# A minibinder against a putative bacterial acetyltransferase

The target was a putative acetyltransferase from bacteria, possibly a single domain of a larger protein. The site centred on a strand bearing both charged and hydrophobic side chains, flanked by a helix on one side and a charged loop on the other. The binder was a helical miniprotein of 87 residues. All structures and outcomes described here came from computation, and none was measured experimentally.

Target sequence: MRTILHSHSGDMAEIFQLYSEASAYQKAKKTVVVWPEFERSLVEREIREKRQWKLLIDGEIACVWAITFSDEQIWEEKDNEISLYIHRIATKPKFRGHNFVKVIVAWAKNYALETGRRFVRLDTLGNNLKLIEHYTAAGFEFLGMFNLQNTDQLPAHYQGVPACLFEIDLQKKMFSDSQVSEKPAGIT

Starting binder: ERLPEARIEELVEQQGQIPIAPMTPRGIDYWADRNGFSDADLREYFERLAARYGGTERLRAAYEAVRAYRRAHPELRYRRRRRRAAR

A model of the two together, with the target as the first chain:
């Protein structure tokens, strides 16, 4: 049985275990991006503000992600008050290969509508065509790859790496989410 | 005003031919606007990209689709410029 819920403070240890496993996977695969150790206060704030989410499969955490409602450092003038941004999708290793990006995208579209938002957005780092195709197959429009102007207030893994920006505009067209295959998390 | 040639060359080297292939005309328009491209800069970018990596027919078609998109949406270019100038 699949259920999506807010993460709670009792989930902190498992959330950081998932981040550590994602980082280890990135190192083993020698990806352009390797997640740093994130601050615990970051996740504590997300939980307090009800922005940290978990997917349960038969009561077990299979995947976690966070959302924000602003992202001026990456999206600059395109950032607005009617956007929802998805960050740090981390899948438990035993569940890798499931189609969780499709599940998260479907959830995010509904959540955006329920909260009066028009755009669902995310970014990935580096030039990775398979990852770009993965997100476009999930219904995102690829807006291009950008050299970020000011990364001082972003996590260290953003430094020196271009960002790929992705967007779903809920008012513009019908979305096809039936053809998404899951890949290991590469978004930041 | 035109971008420095070195800036266009940097973007050509960074992008290669792969990132353009999955982009829509709307995406390319946004990308060009955010990078400060004039219409002449964008034409030069596509020409340099094709010369360096090939794919001339595909890139020409993509460029023409962006031109068609811009003709259909002139308000987007004007609004972005007006918003910046009005500040």
């Amino acid at each position: 049985m699949r259920t999506i819920l807010h993460s709670h403070s009792g989930d902190m240890a498992e959330i950081f275990q998932l981040y550590s496993e994602a980082s280890a996977y990135q190192k083993a695969k020698k990806t352009v991006v390797v997640w740093p150790e994130f601050e615990r206060s970051l996740v504590e704030r997300e939980i307090r503000e009800k922005r940290q989410w978990k997917l349960l499969i038969d009561g077990e955490i299979a995947c976690v992600w966070a959302i924000t409602f602003s992202d001026e450092q990456i999206w600059e003038e395109k950032d607005n008050e009617i956007s929802l941004y998805i960050h740090r999708i981390a899948t438990k290793p035993k569940f890798r290969g499931h189609n969780f990006v499709k599940v998260i995208v479907a959830w995010a579209k509904n959540y955006a509508l329920e909260t009066g938002r028009r755009f669902v957005r995310l970014d990935t780092l580096g030039n990775n065509l398979k990852l770009i195709e993965h997100y476009t197959a999930a219904g995102f429009e690829f807006l291009g790859m950008f050299n970020l102007q000011n990364t001082d207030q972003l996590p260290a893994h953003y430094q020196g790496v271009p960002a790929c920006l992705f967007e779903i505009d809920l008012q513009k067209k019908m979305f096809s989410d039936s053809q998404v295959s899951e890949k290991p998390a590469g978004i930041t | 005003e035109r971008l420095p040639e070195a800036r266009i060359e940097e973007l050509v080297e960074q992008q290669g031919q792969i990132p353009i292939a999955p982009m829509t005309p709307r995406g390319i328009d946004y990308w060009a606007d955010r990078n400060g491209f004039s219409d002449a800069d964008l034409r030069e970018y596509f020409e340099r990209l094709a010369a360096r990596y090939g794919g001339t027919e595909r890139l020409r078609a993509a460029y023409e689709a962006v031109r068609a998109y811009r003709r259909a949406h002139p308000e987007l270019r004007y609004r972005r410029r007006r918003r910046r100038a009005a500040r």

The target's strand ran from E141 to F146, the helix carried L129, I132 and E133, and the loop held E76, E77 and K78. Each trial made substitutions in the working design, the best binder so far, and was judged against it.

## The strand and its neighbouring helix

The first trial combined P19H/G27A. The binder's P19 had no stable contact with the target, and G27 only grazed target residues E141, F142 and L143. The variant was predicted to bind more tightly and became the working design. A27 packed against the target's L143, while H19 had no steady partner in this model. A methyl group could plausibly fill a small gap and stabilize the binder's third helix, but neither substitution was tested alone.

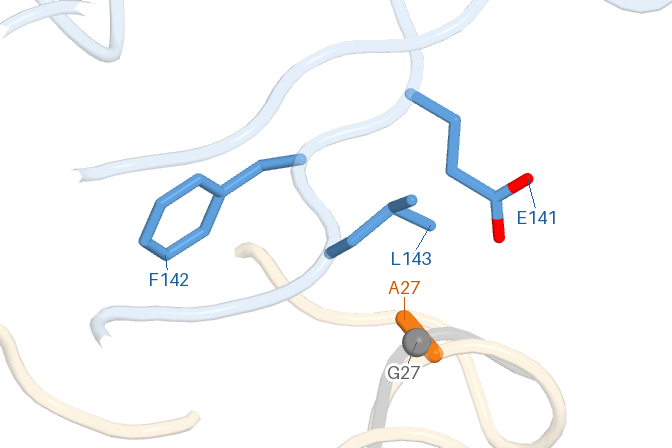
G27A beside target residues E141, F142 and L143, with the old side chain gray, the new one orange and the target's residues blue. These views use one predicted model apiece and draw its polar contacts as dashes; the text follows the consensus of the predictions, so the two can differ.

P22M replaced a proline in the binder's second helix that by then only brushed the target's F142. This gave a better predicted binder and was carried forward. M22 lay against L129, I132 and E133 of the target helix, probably because its long, flexible side chain reached a surface that proline could not. The binder also repositioned: its H19 hydrogen-bonded to the target's N127 and packed on F142, while its I18 left N127, I132 and F142.

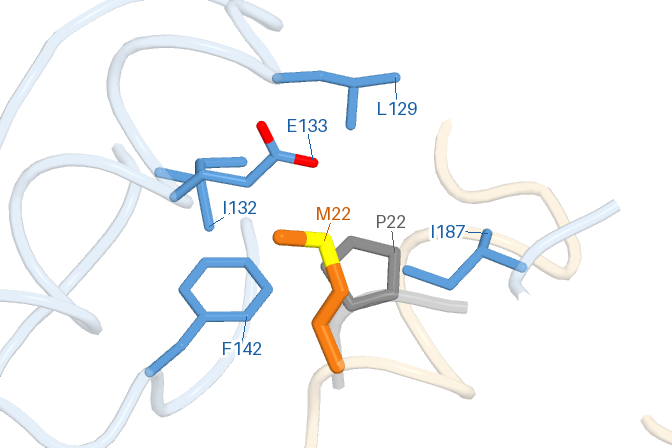
P22M with target residues L129, I132, E133 and F142.

In L11K/M23I, the binder's L11 had been at the fringe of target N147, and M23, in a loop, had rested on target F142 and G144. The pair was predicted to bind far more weakly. Neither new residue kept a steady contact, the binder moved, and its H19 lost the hydrogen bond to N127. Shorter, branched isoleucine may have been unable to reach the strand as methionine did, although the lysine could also have contributed.

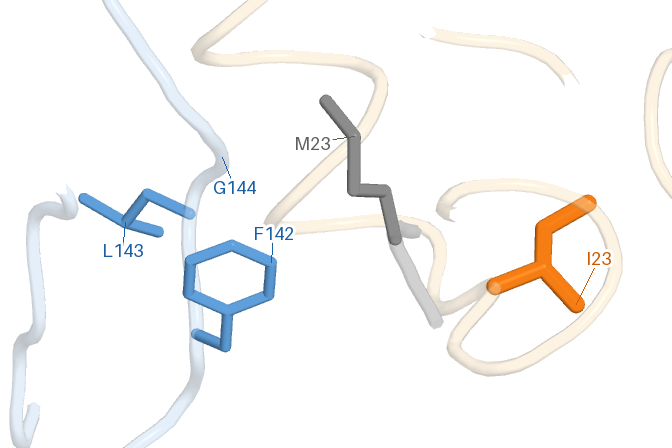
M23I with target residues F142, L143 and G144.

## The charged loop and the periphery

R34L altered a residue in the binder's third helix with several roles. The arginine formed a salt bridge with the target's E76, donated a hydrogen bond to the backbone of I74, and packed against E76 and F146. The result was a much poorer predicted binder. L34 lay against target K78 and F146 in a shifted complex, but could make neither polar interaction. Hydrophobic contact apparently did not compensate for them.

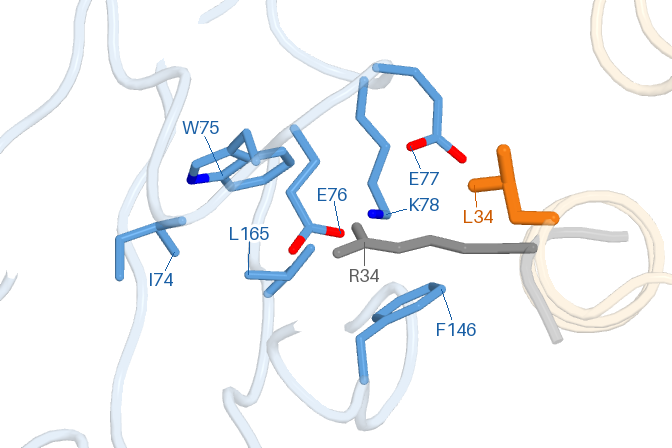
R34L with target residues I74, E76, K78 and F146.

R34E reversed the charge at the same position, where arginine had engaged target I74, E76 and F146. It too was predicted to bind much more weakly. The binder shifted, and E34 packed on F146 and formed a salt bridge with the target's K78, but sat close to the like charge of E77. A basic side chain seemed to suit this largely acidic loop better than an acidic one.

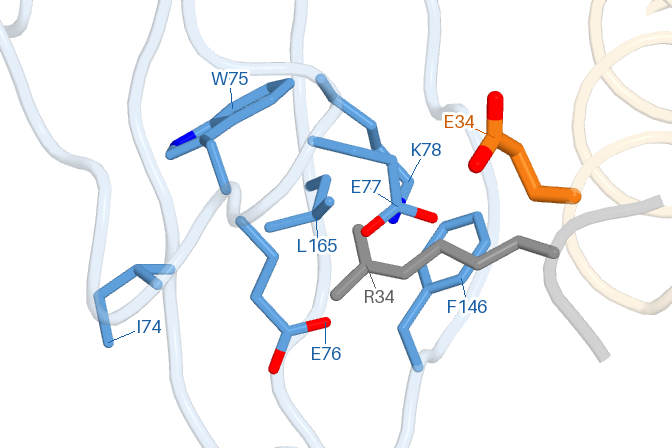
R34E with target residues E76, E77, K78 and F146.

Q17F/N35A changed two peripheral binder positions: Q17 had no lasting contact, and N35 merely skimmed the target's F146. The variant proved a far poorer predicted binder. Neither replacement engaged the target steadily, yet the binding geometry changed. The contacts offered no explanation for so large a loss.

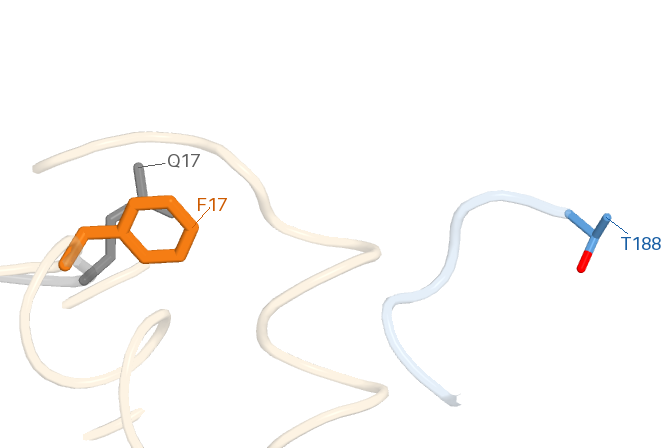
Q17F with target residue T188.

## Along the strand

L11F/A27G enlarged the binder residue bordering target N147 and removed the methyl group that rested on target L143. Predicted binding was essentially unchanged, and the working design was retained. F11 found no stable partner, while G27 made a backbone hydrogen bond to the target's E141. That bond may have offset the lost packing, so alanine did not appear essential at position 27.

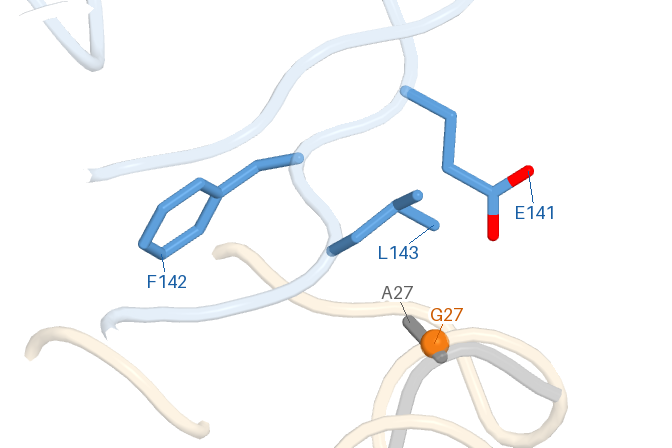
A27G with target residues E141, F142 and L143.

T24K/R26N addressed the acidic end of the strand. The binder's T24 had packed against and hydrogen-bonded to target E141. Its R26 had formed salt bridges with E141 and E167, despite lying near the target's positive K78 and K172. This design was predicted to bind far more weakly. K24 hardly reached E141, and N26 offered it a hydrogen bond but no ion pair. Moving the positive charge along the chain probably failed to replace a well-fitted polar network, though the two effects could not be separated.

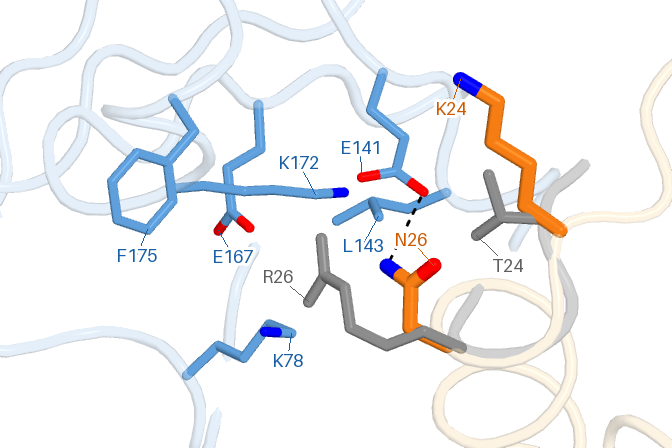
T24K/R26N with target residues K78, E141, E167 and K172.

The substitutions W31T/N35L came next. The binder's W31 had covered target G144 and F146 and hydrogen-bonded to the backbone of M145, while N35 lay at the edge of F146. A poorer predicted binder resulted. In a shifted complex, T31 still touched F146 and bonded to the backbone of L143 instead, and L35 had no steady contact. Glycine leaves a strand's backbone exposed, and the broad indole ring probably covered G144 in a way threonine could not.

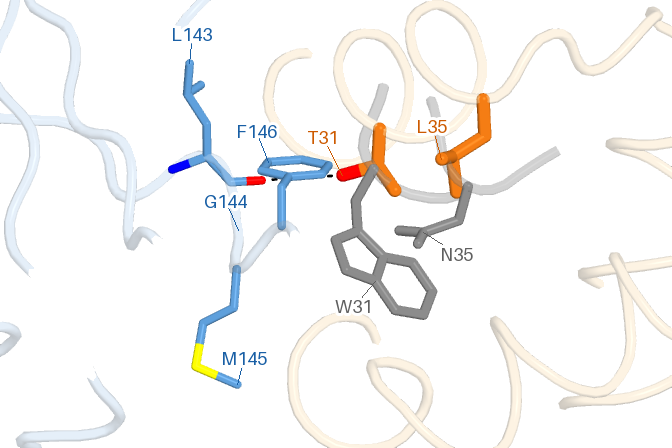
W31T/N35L with target residues L143, G144, M145 and F146.

In R7M/Y30M, the binder's R7 had only glanced off target N147, whereas Y30 had packed against target K78, L143 and F146. The variant was predicted to bind much more weakly. M7 made no stable contact, M30 kept only K78, and the binder moved. The likeliest cause was the loss of a large ring spanning the loop and the hydrophobic strand.

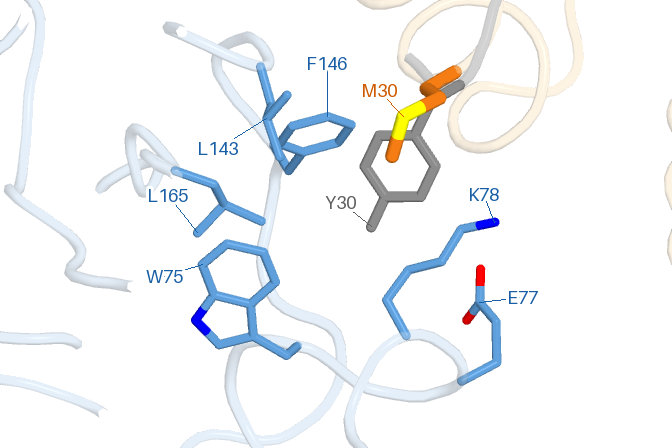
Y30M with target residues K78, L143 and F146.

A21I/M23G replaced the binder's A21, which barely met I187 in the target's tail, and M23, which lay on target F142 and G144. Together they made a far poorer predicted binder. Neither new residue held a contact. As the complex rearranged, the binder's I18 and M22 moved onto F142, and H19 lost N127. Both replacements of M23 had thus forfeited its packing, suggesting that its reach mattered, although each came with another substitution.

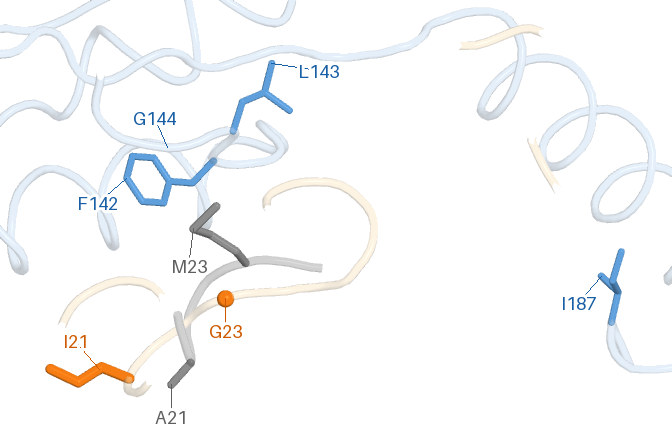
A21I/M23G with target residues F142, G144 and I187.

Y30H/R58I exchanged the binder tyrosine that touched target K78, L143 and F146, along with an arginine in the binder's fifth helix that hydrogen-bonded to the backbone of target G186. Binding was predicted to be far weaker. I58 had no steady partner, and in the shifted complex H30 retained only K78, as methionine had. A smaller, more polar ring seemed insufficient for the hydrophobic patch, though the lost G186 bond may have added to the cost.

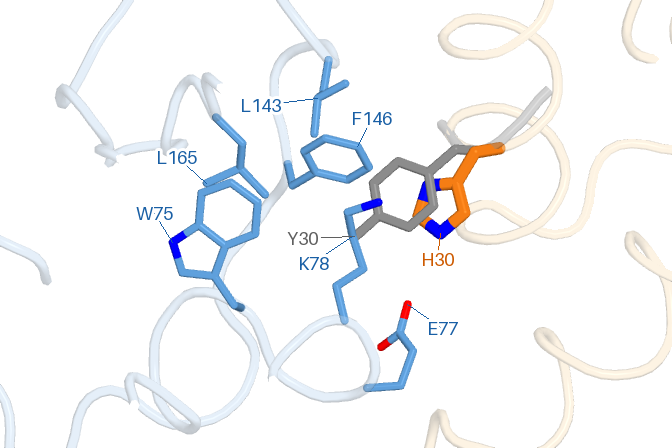
Y30H with target residues K78, L143 and F146.

## Around F146 and N147

R7Q/A50F changed the binder's R7, in marginal contact with target N147, and A50, which lay in the fourth helix without a steady target contact. The pair was predicted to bind more tightly and entered the working design. Neither Q7 nor F50 engaged the target consistently. Elsewhere, the binder's Q14 gained packing on target P162, while Q15 lost packing on M145 and M22 on E133. These small adjustments did not explain the gain, and neither substitution could be credited alone.

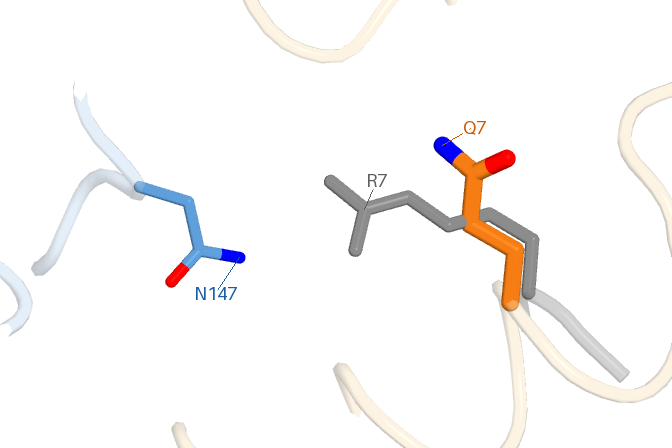
R7Q with target residue N147.

R34F/R84G removed the binder arginine that engaged target I74, E76 and F146, together with R84, which had no stable contact in the sixth helix. The outcome was a much poorer predicted binder. F34 packed only on F146, G84 made no steady contact, and the binder shifted. Like leucine and glutamate, phenylalanine lacked arginine's links to E76 and I74, which was probably the shared cause.

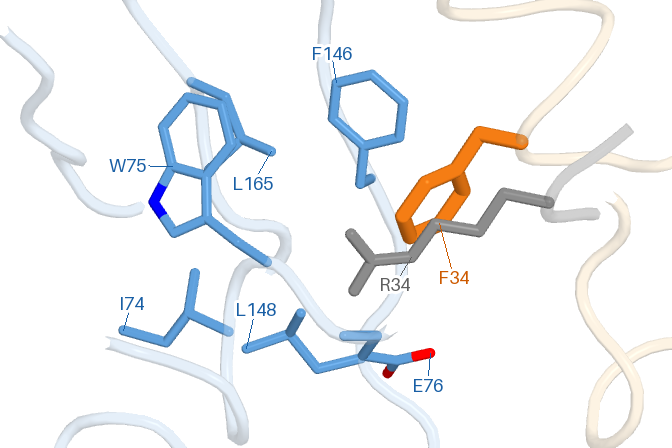
R34F with target residues I74, E76 and F146.

Q15M replaced a binder loop residue that hydrogen-bonded to the backbone of target M145. The variant was predicted to bind about as tightly as the working design and was not adopted. M15 packed against target G144 and M145, apparently trading a polar interaction for nonpolar contact of similar value.

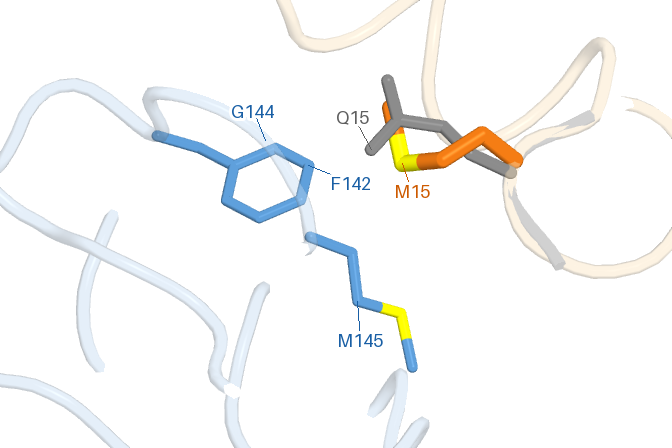
Q15M with target residues F142, G144 and M145.

In Q14H/R84E, the binder's Q14, in the first helix, had rested on target P162, and R84 had no regular partner. This combination was predicted to bind more weakly. H14 only skirted target N127 and M145, and E84 made no steady contact, although the binder's Q15 regained packing on M145. Histidine may have fitted less well than glutamine, but the distant charge reversal could also have mattered.

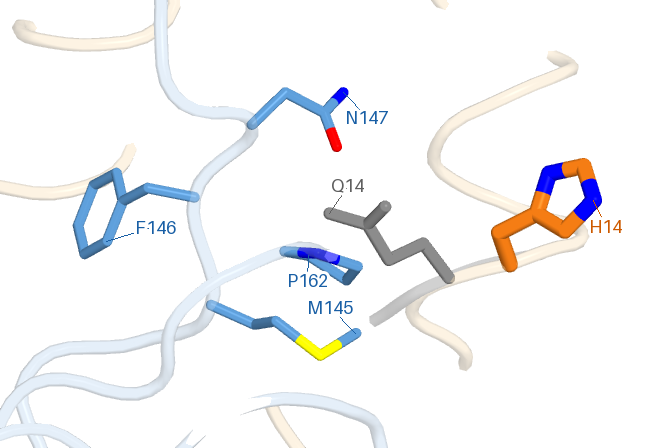
Q14H with target residues M145, F146, N147 and P162.

Q14M/A27G replaced the binder residues that packed on target P162 and L143, respectively. It yielded a poorer predicted binder. M14 spread across target M145, F146, N147 and P162, while G27 barely reached the strand and the binder's H19 lost its packing on F142. Broader contact at position 14 therefore did not ensure a better design. Glycine may have contributed, since it lacked the E141 hydrogen bond seen in the earlier A27G trial.

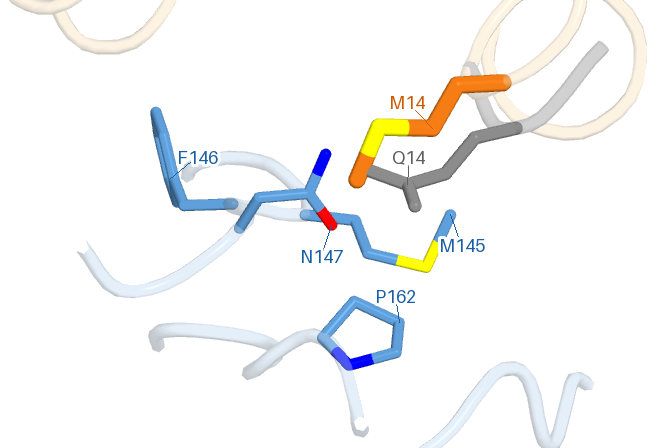
Q14M with target residues M145, F146, N147 and P162.

## The interface as a whole

The best design carried R7Q/P19H/P22M/G27A/A50F. It was predicted to bind far more tightly than the starting binder, with a confidently modelled interface.

Final binder: ERLPEAQIEELVEQQGQIHIAMMTPRAIDYWADRNGFSDADLREYFERLFARYGGTERLRAAYEAVRAYRRAHPELRYRRRRRRAAR

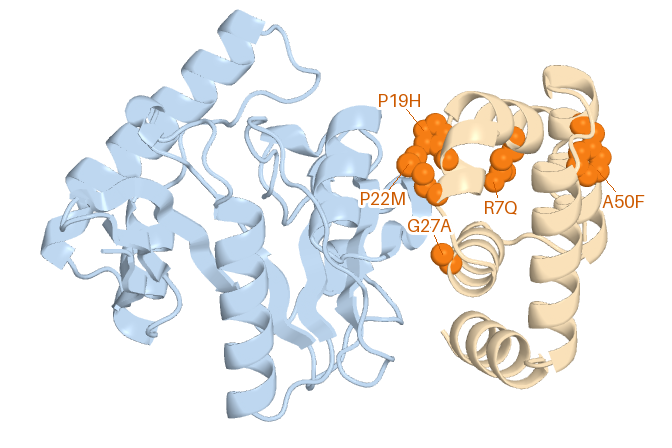
The final complex, with the target pale blue, the binder pale orange and side chains that differ from the start as orange spheres.

The predictions favored a binder that covered the target's strand with large side chains and secured both ends with polar interactions. In the centre, they favored binder M23 over target F142 and G144, Y30 spanning K78, L143 and F146, and W31 covering G144 and F146 while bonding to the M145 backbone. At the ends, they favored binder R34 against target E76 and the I74 backbone, and T24 and R26 against E141. Much of this evidence came from paired substitutions; the clearest single-residue cases were arginine at 34 and methionine at 22.

Beside the target helix, the preferred arrangement placed the flexible, hydrophobic M22 on I132, with binder I18 on L129 and H19 bonded to N127. Binder position 27 accommodated a small residue, position 15 accepted glutamine or methionine, and neither variant replacing Q14 matched the working design.

The predictions disfavored shrinking the central side chains, removing or reversing the charge facing E76, and disrupting the polar network at E141. They also cautioned against treating peripheral positions as free to change, since substitutions with no steady target contact accompanied both a gain and a large loss in predicted binding.